Case study: a helical minibinder on a nucleotidyltransferase domain from Micrococcales

The target was a polymerase nucleotidyl transferase domain-containing protein from Micrococcales; the sequence shown may be one domain of it. The binder was a 68-residue minibinder, changed step by step, with each mutant compared with the running best. No laboratory test stands behind this account: the structures and the effects on binding all come from computation.

Target sequence: MIPGFDASTDALPCGRFPATIAEVHGALVEPFGTASSRQEIWSEWIDATAVLRQHVPVAVAWIGGSFTTTKPAPADIDVVYWVEDSQLVEARDSPESARVLQLFSMPGVLKSHGLRVDAYVVPWVSNPTAAPRDANDVAYCQERGYWDDLWLRQRAGTKGASPVRLDSIPRRGYLEVTLDGY
Starting binder sequence: MSFPEEYRERARELYSRLEEESGGDLDRFKELVDEYIDDSLFMLFFLIAVAANDPDRYPEVRKHLRSR

Backbone model:
Amino acid sequence: MIPGFDASTDALPCGRFPATIAEVHGALVEPFGTASSRQEIWSEWIDATAVLRQHVPVAVAWIGGSFTTTKPAPADIDVVYWVEDSQLVEARDSPESARVLQLFSMPGVLKSHGLRVDAYVVPWVSNPTAAPRDANDVAYCQERGYWDDLWLRQRAGTKGASPVRLDSIPRRGYLEVTLDGY
Amino acid sequence: MSFPEEYRERARELYSRLEEESGGDLDRFKELVDEYIDDSLFMLFFLIAVAANDPDRYPEVRKHLRSR
Repeated sequence: MIPGFDASTDALPCGRFPATIAEVHGALVEPFGTASSRQEIWSEWIDATAVLRQHVPVAVAWIGGSFTTTKPAPADIDVVYWVEDSQLVEARDSPESARVLQLFSMPGVLKSHGLRVDAYVVPWVSNPTAAPRDANDVAYCQERGYWDDLWLRQRAGTKGASPVRLDSIPRRGYLEVTLDGY
Repeated sequence: MSFPEEYRERARELYSRLEEESGGDLDRFKELVDEYIDDSLFMLFFLIAVAANDPDRYPEVRKHLRSR
């Protein structure tokens, strides 16, 4: 279930909230009306995600940025797709799948071609032990922490303003949508 | 021209060709699309081309392609 927006930030409250595709649509698309650009961005994201999933299993998608705020007309939807590292290796053996992965891994490229999806495909690593086993496990933990921290931040100032301490403080939330599962 | 720009141009050219061949008839257009689009990535670029050229028919064409 997605919590209501926090009036002090005009965004989701601090945290990562599990949600279904239907819940995200009901919370972040429907309330903004049928004429909202959110309708078009939503369709574009659904179509792009379906294409990616035809080539690799995608465990979950993290949705952040202005799409998870009260902003009436976000320019795009910001998405991190978590794909198991072994599945990425396997997919790159097929030229068609490698091309799809390339498209989704190039920041800003989907948007430059008319899909308002700012996508990242990031490997997750299955490690059942309590601690990282090697440098590769550490690198995965760093990626997980980086994206979580990024999606919890909110800029205090306008675009281009110098950073302030408040910009580093976890104070807004983002969504985790389960697709194919871990 | 390189990927992904090649896909965008091919999709735009295909849209124009099928619009002409269908004579503006949506049912014929959808029938022609089925003959030419079997690649999911190319389908995505084709839907972008439909949205750009004829937003009114985009929802029906999208629905058709998704149902395949």

The site lay mostly on target helices, from S43 to Q54 and from R99 to H113, and ended in a loop at G114 and L115. It offered a nonpolar surface (V51, V100, L103, V109, L115), an acidic patch (E44, D47) and a basic residue, R99. In the starting model, the binder's F3 and P4 lay against the second stretch, reaching R99, L103, V109 and H113. From binder helix 3, L41 touched V100, L44 reached D47, A48, V51 and L115, F45 met L103 and H113, and I48 met G114 and L115, while S40 hydrogen-bonded to Q54. On binder helix 4, R62 contacted S43 and formed a salt bridge with D47.

1. The first mutant carried Y58R, on binder helix 4. Y58 had made only marginal contact with the target's S43 and D47. The mutant was predicted to bind far better than the start and became the running best. R58 formed a hydrogen bond to S43 and a salt bridge with D47, while L41 lost its contact with V100. A likely reason is that a positive charge suits this acidic patch better than a neutral phenol.

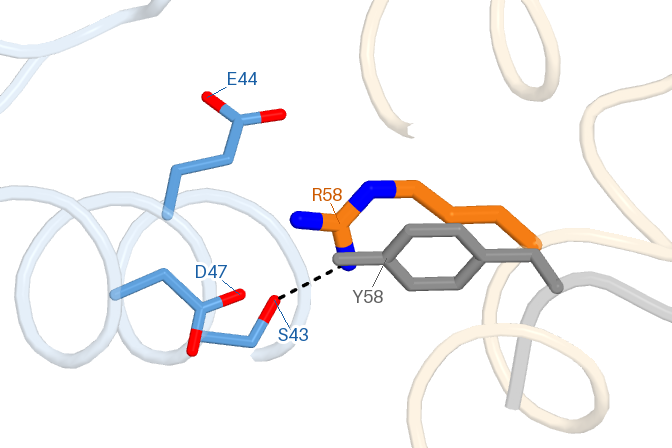
Y58R near target residues S43, E44 and D47, with the old side chain in gray, the new one in orange and the target in blue. Throughout, dashed lines are the polar contacts of just the one model drawn; the discussion ignores those that don't recur across predictions.

2. Next came L41R, on binder helix 3, where L41 rested against the target's V51. The modelled interface deteriorated severely, and the running best stood. The model could not settle on a placement for this mutant, so it offers no new contacts to interpret. Putting a charged side chain where a nonpolar one had met a valine probably carried a cost.

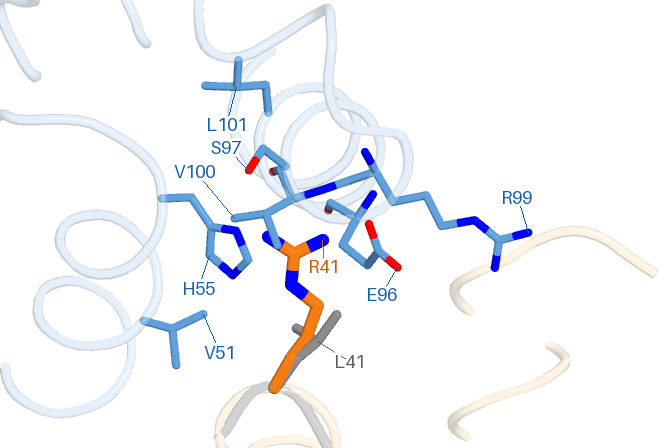
L41R laid onto the earlier design's pose, with nearby target residues including V51, R99 and V100.

3. This mutant combined P4Y, on binder helix 1, with R62H, on helix 4. P4 had touched the target's L103 and H113; R62 had packed against S43 and D47 and held a salt bridge with D47. By the model, the pair was far less likely to bind, and it was dropped. No dependable pose emerged, and the two substitutions cannot be judged separately from this result. Loss of arginine's full positive charge beside D47 may have contributed.

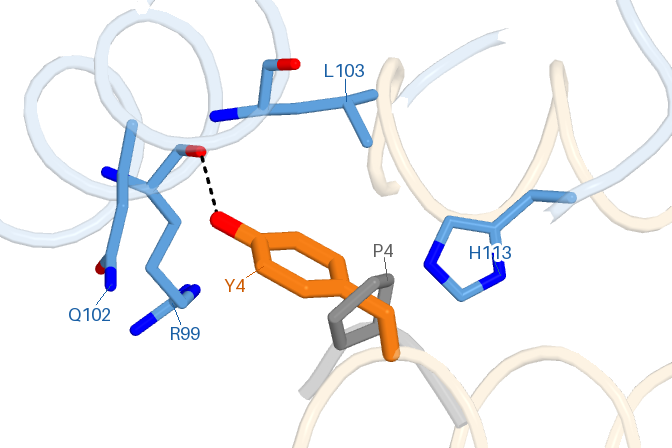
P4Y, from the mutant that also carried R62H, near target residues R99, Q102, L103 and H113.

4. L41F returned to the position that faced V51, this time keeping the side chain nonpolar but making it larger and aromatic. The substitution was expected to reduce affinity greatly, so L41 stayed. Again the predicted complex was too uncertain for its contacts to be read. Since F41 is nonpolar too, lost hydrophobicity cannot be the whole explanation at this position; the extra bulk may have been hard to accommodate.

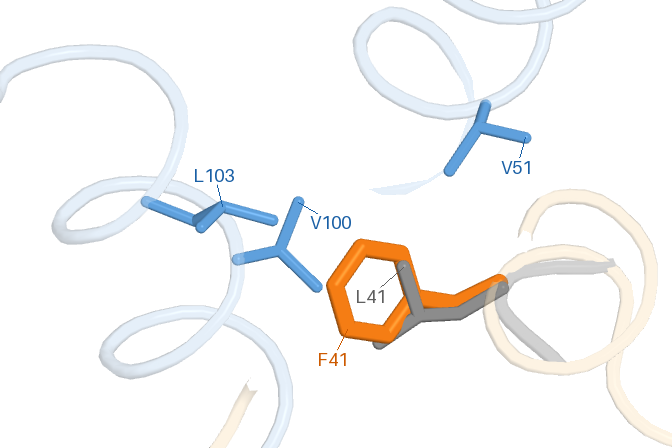
L41F near target residues V51, V100 and L103.

5. F45L shortened a side chain on binder helix 3 that had packed on the target's L103 and H113. This mutant was predicted to bind far worse than the running best, which was kept. With no trustworthy pose, the fate of the individual contacts is unknown. Leucine is nonpolar but smaller and not aromatic, so it may have covered L103 and H113 less well.

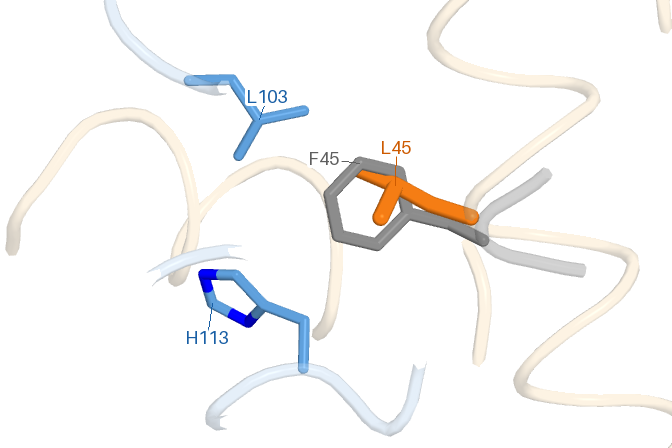
F45L near target residues L103 and H113.

6. I48V removed one carbon from a side chain near the end of the same helix, where I48 had touched the target's H113, G114 and L115. The modelled interface improved, and the mutant became the running best. V48 kept G114 and L115 but let go of H113. Elsewhere, L44 gained contact with V51, while R58 lost its salt bridge with D47 and kept its hydrogen bond to S43. Perhaps the slimmer side chain fitted better beside the loop, though the mixed contacts do not settle the matter.

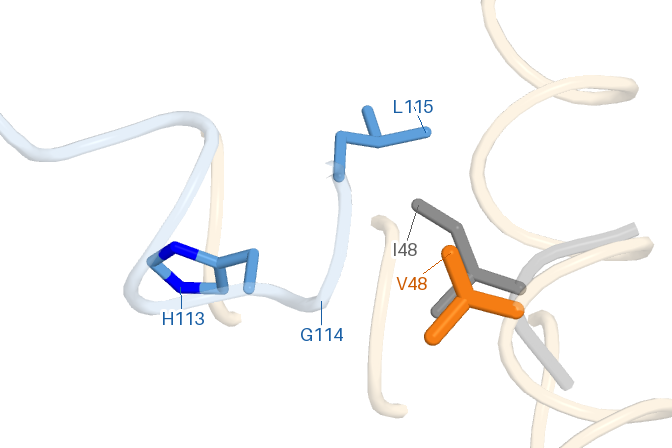
I48V near target residues H113, G114 and L115.

7. D56E lengthened an acidic side chain on binder helix 4 that had no lasting contact with the target. Predicted binding was essentially unchanged, and the running best was retained. E56 made no steady contact either. The charge was the same and the target out of reach, which is consistent with the flat result.

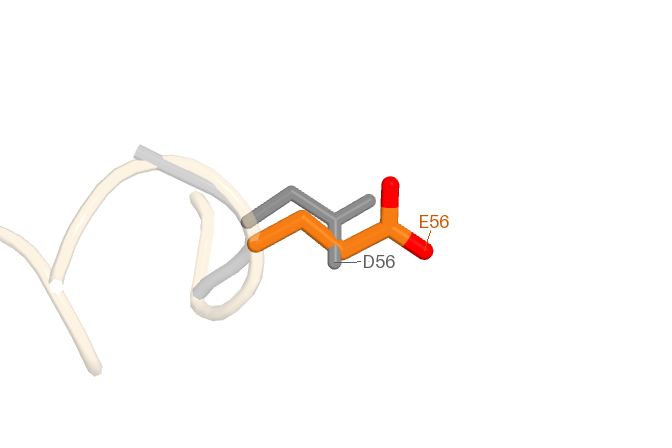
D56E on binder helix 4, with no target residue close enough to be drawn.

8. P4W tested a large aromatic residue at the start of binder helix 1, where P4 touched the target's L103 and H113. The mutant was expected to have reduced affinity, and P4 was kept. Yet W4 touched more of the target, adding R99 and V100 to the original pair, and R8 gained a hydrogen bond to H113. The contacts therefore do not explain the decline; a cost of fitting so bulky a side chain is one possibility.

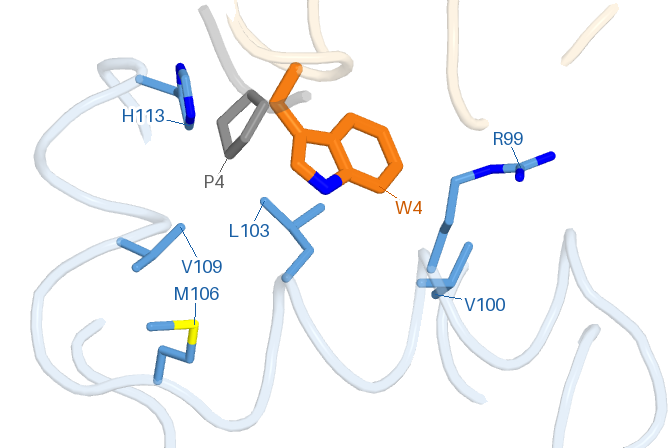
P4W near target residues that include R99, V100, L103 and H113.

9. Two substitutions arrived together: R8A, on binder helix 1, and A52E, on helix 3. R8 had packed against the target's H113 and its side chain had hydrogen-bonded to the backbone of S112; A52 had no steady contact. By the model, the double mutant was more likely to bind, and it replaced the running best. A8 only grazed H113, and E52 still met nothing on the target. The listed contacts give no reason for a gain, and the credit cannot be divided between the two.

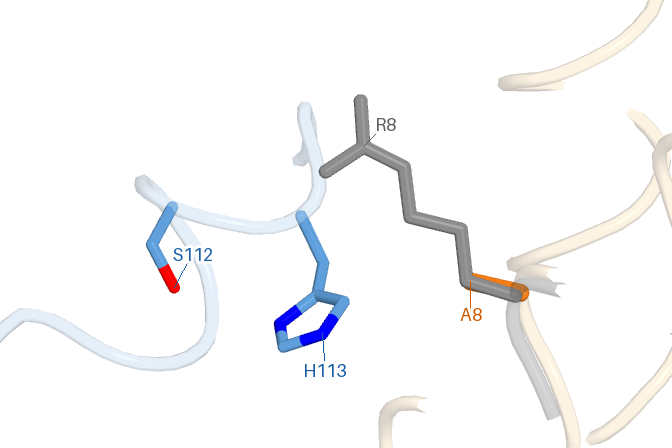
R8A, from the mutant that also carried A52E, near target residues S112 and H113.

10. L47I moved the branch point of a nonpolar side chain on binder helix 3 that made slight contact with the target's D47. Predicted binding was worse, and L47 remained. I47 made the same slight contact, and P4 even gained V109. Nothing in these contacts accounts for the loss; the change of side-chain shape may matter in a way they do not show.

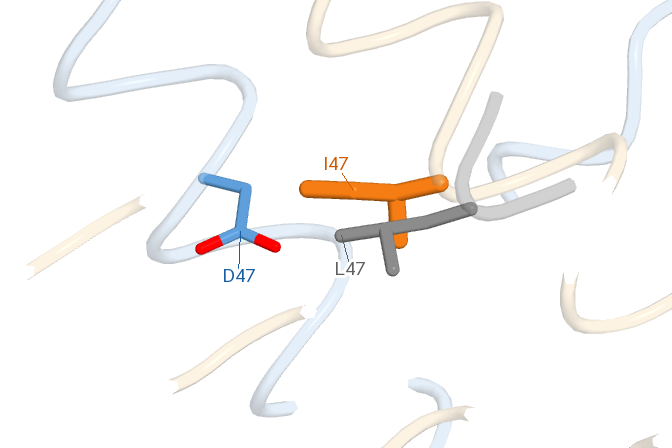
L47I near target residue D47.

11. R58A cut back the arginine on binder helix 4 that was hydrogen-bonded to the target's S43. The modelled interface deteriorated markedly, so R58 was retained. A58 had no steady contact, although the side chain of R66 picked up a hydrogen bond to the backbone of S43. That new bond evidently did not compensate in the prediction, probably because alanine offers neither charge nor hydrogen bonding near the acidic patch.

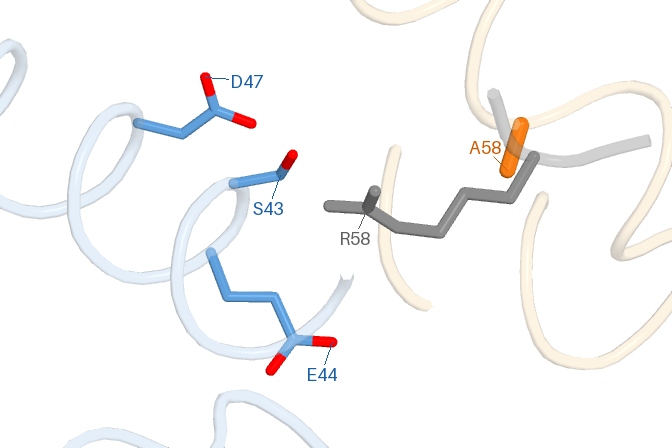
R58A near target residues S43, E44 and D47.

12. R62M replaced another helix 4 arginine, one that packed on the target's S43 and D47 and formed a salt bridge with D47. The mutant was much less likely to bind, by the model, and was not carried forward. M62 still packed on S43 but no longer engaged D47. Methionine has length but no charge, so the missing salt bridge is a plausible cause.

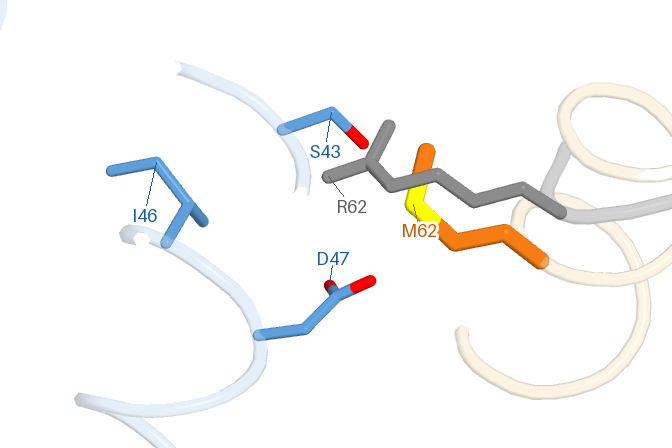
R62M near target residues S43, I46 and D47.

13. L26P fell on binder helix 2, at a residue without steady target contact. The prediction barely moved, and the running best stayed in place. P26 also remained clear of the target, which fits the absence of any clear effect on binding.

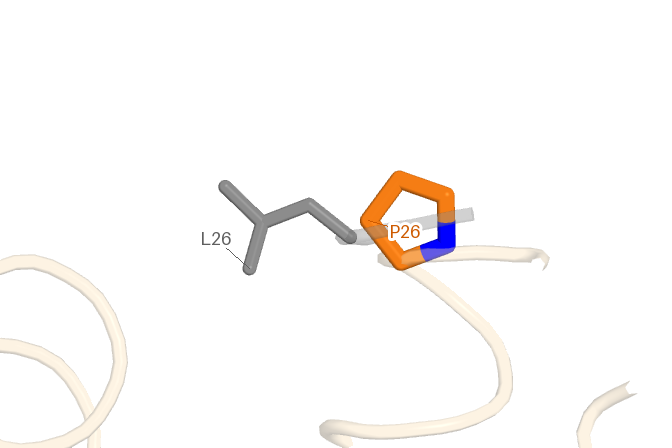
L26P on binder helix 2, with no target residue close enough to be drawn.

14. F3D, in the loop before binder helix 1, was paired with R58A. F3 had packed on the target's R99 and L103, and R58 had hydrogen-bonded to S43. Affinity was expected to fall sharply, and neither substitution was kept. D3 and A58 both lacked steady contacts. P4 gained V109, L41 exchanged V51 for L103, and R66 hydrogen-bonded to the backbone of S43. Because R58A alone had already brought a large predicted loss, F3D's own share is unclear.

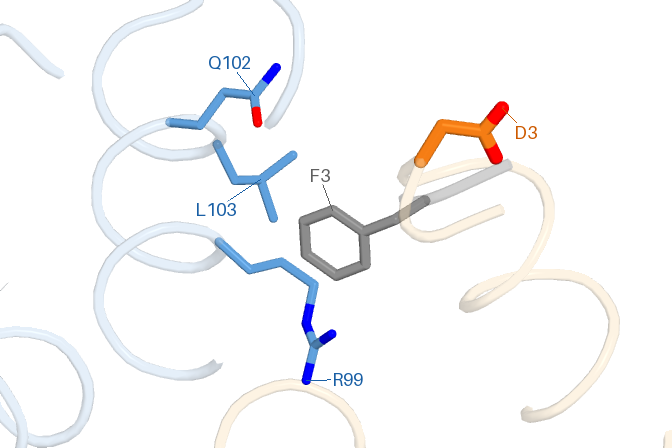
F3D, from the mutant that also carried R58A, near target residues R99, Q102 and L103.

15. L44V trimmed a central side chain of binder helix 3 that had packed on the target's D47, A48, V51 and L115. The mutant was predicted to bind about as well as the running best, which was left unchanged. V44 kept D47 and L115 but lost A48 and V51, and Y7 moved off R99. Valine is still nonpolar, which may be enough here despite the smaller contact.

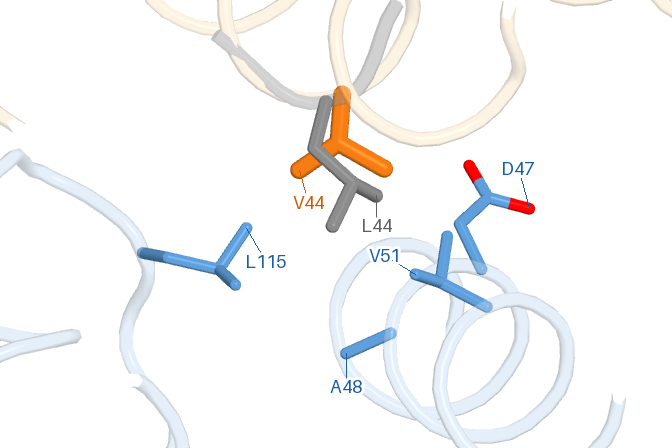
L44V near target residues D47, A48, V51 and L115.

16. R66Y altered the last of the three helix 4 arginines near the acidic patch; R66 had formed a salt bridge with the target's D47. The modelled interface was worse, and the arginine stayed. Y66 packed on D47 and hydrogen-bonded to it, while R62 exchanged its packing on S43 for a hydrogen bond. A neutral tyrosine can touch D47 but cannot balance its charge, a probable reason for the decline.

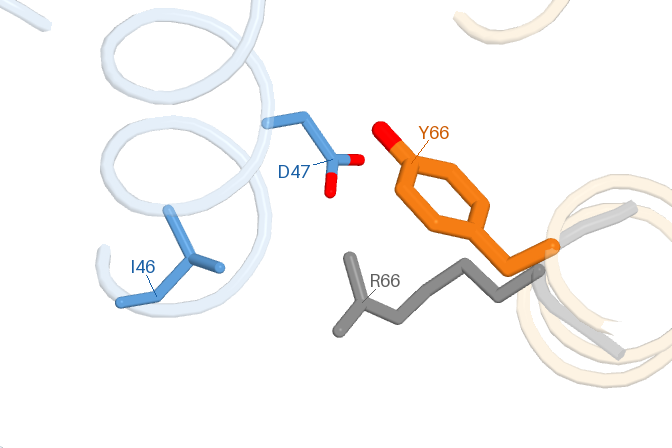
R66Y near target residues I46 and D47.

17. L47E placed an acid on binder helix 3, where L47 had lightly touched the target's D47. Predicted binding was far worse, and the substitution was discarded. E47 sat close to D47, a residue of like charge. R58 left S43 for a salt bridge with E44 and came near R116, which is also positive. Repulsion between the two acids is the likeliest explanation.

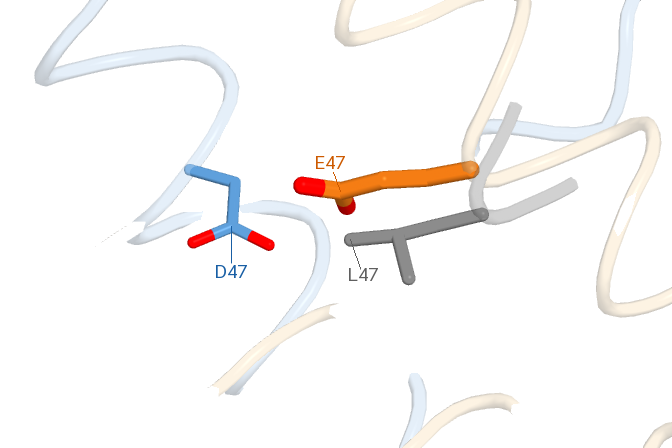
L47E near target residue D47.

18. The final mutant joined A8F, on binder helix 1, to K63R, on helix 4. A8 had just brushed the target's H113, and K63 had no steady contact. Affinity was expected to decrease, and the running best held. F8 packed on H113, but P4 lost its contact with that residue; R63 remained without one. F8 may have crowded P4 away, though the two substitutions were not tested apart.

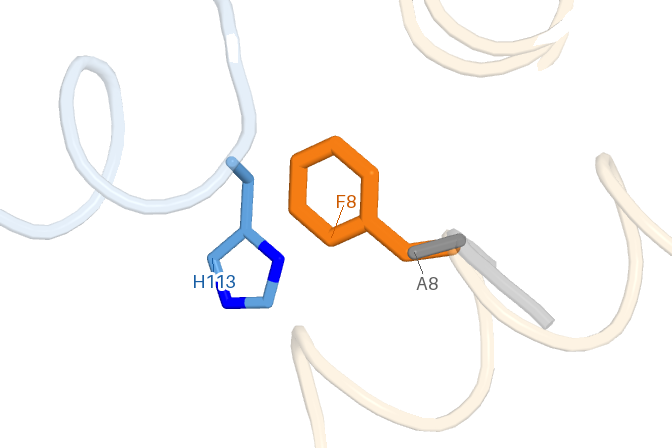
A8F, from the mutant that also carried K63R, near target residue H113.

The overall best was therefore the mutant from paragraph 9, which differed from the start by Y58R, I48V, R8A and A52E. It was predicted to bind far better than the starting design, with a confidently modelled interface.

Final binder sequence: MSFPEEYAERARELYSRLEEESGGDLDRFKELVDEYIDDSLFMLFFLVAVAENDPDRRPEVRKHLRSR

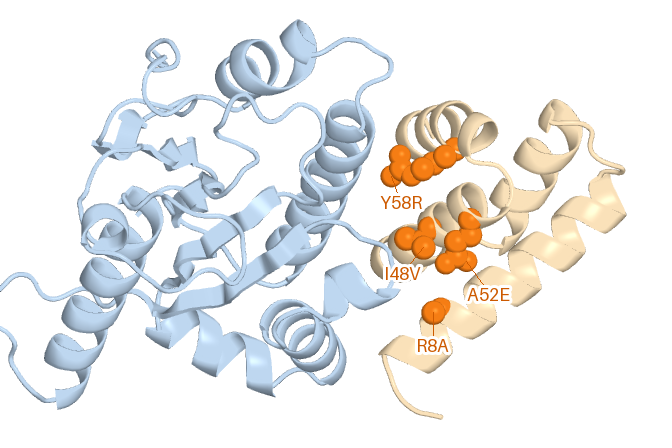
The whole final complex, with the target in pale blue, the binder in pale orange and the side chains that differ from the start as orange spheres.

What this target wants from a binder, as far as the predictions go, is a nonpolar helix flanked by positive charge. Along helix 3, they favor leucine at 41, where both arginine and phenylalanine fared far worse, and phenylalanine at 45 over leucine, against L103 and H113. Position 48 favors valine over isoleucine beside G114 and L115, while 44 tolerates leucine or valine. At 47, leucine is preferred to isoleucine, and an acid facing D47 is best avoided.

On helix 4, the predictions favor arginine at 58, 62 and 66, around S43 and D47. Neutral replacements tested alone at these positions all lost ground, even when some contact survived. On helix 1, proline at 4 is favored over tryptophan, despite tryptophan's wider contact; tyrosine there was tried only alongside R62H. Alanine at 8 belongs to the best design, but its benefit is not separated from that of A52E, nor is the harm of phenylalanine there separated from K63R. F3 packs on R99 and L103, yet its importance remains open, since it was changed only together with R58. S40, hydrogen-bonded to Q54, and Y7, packed on R99, were never varied. The broader lesson is that more contact did not reliably mean better predicted binding: matching charge and size to each part of the site appeared to matter more.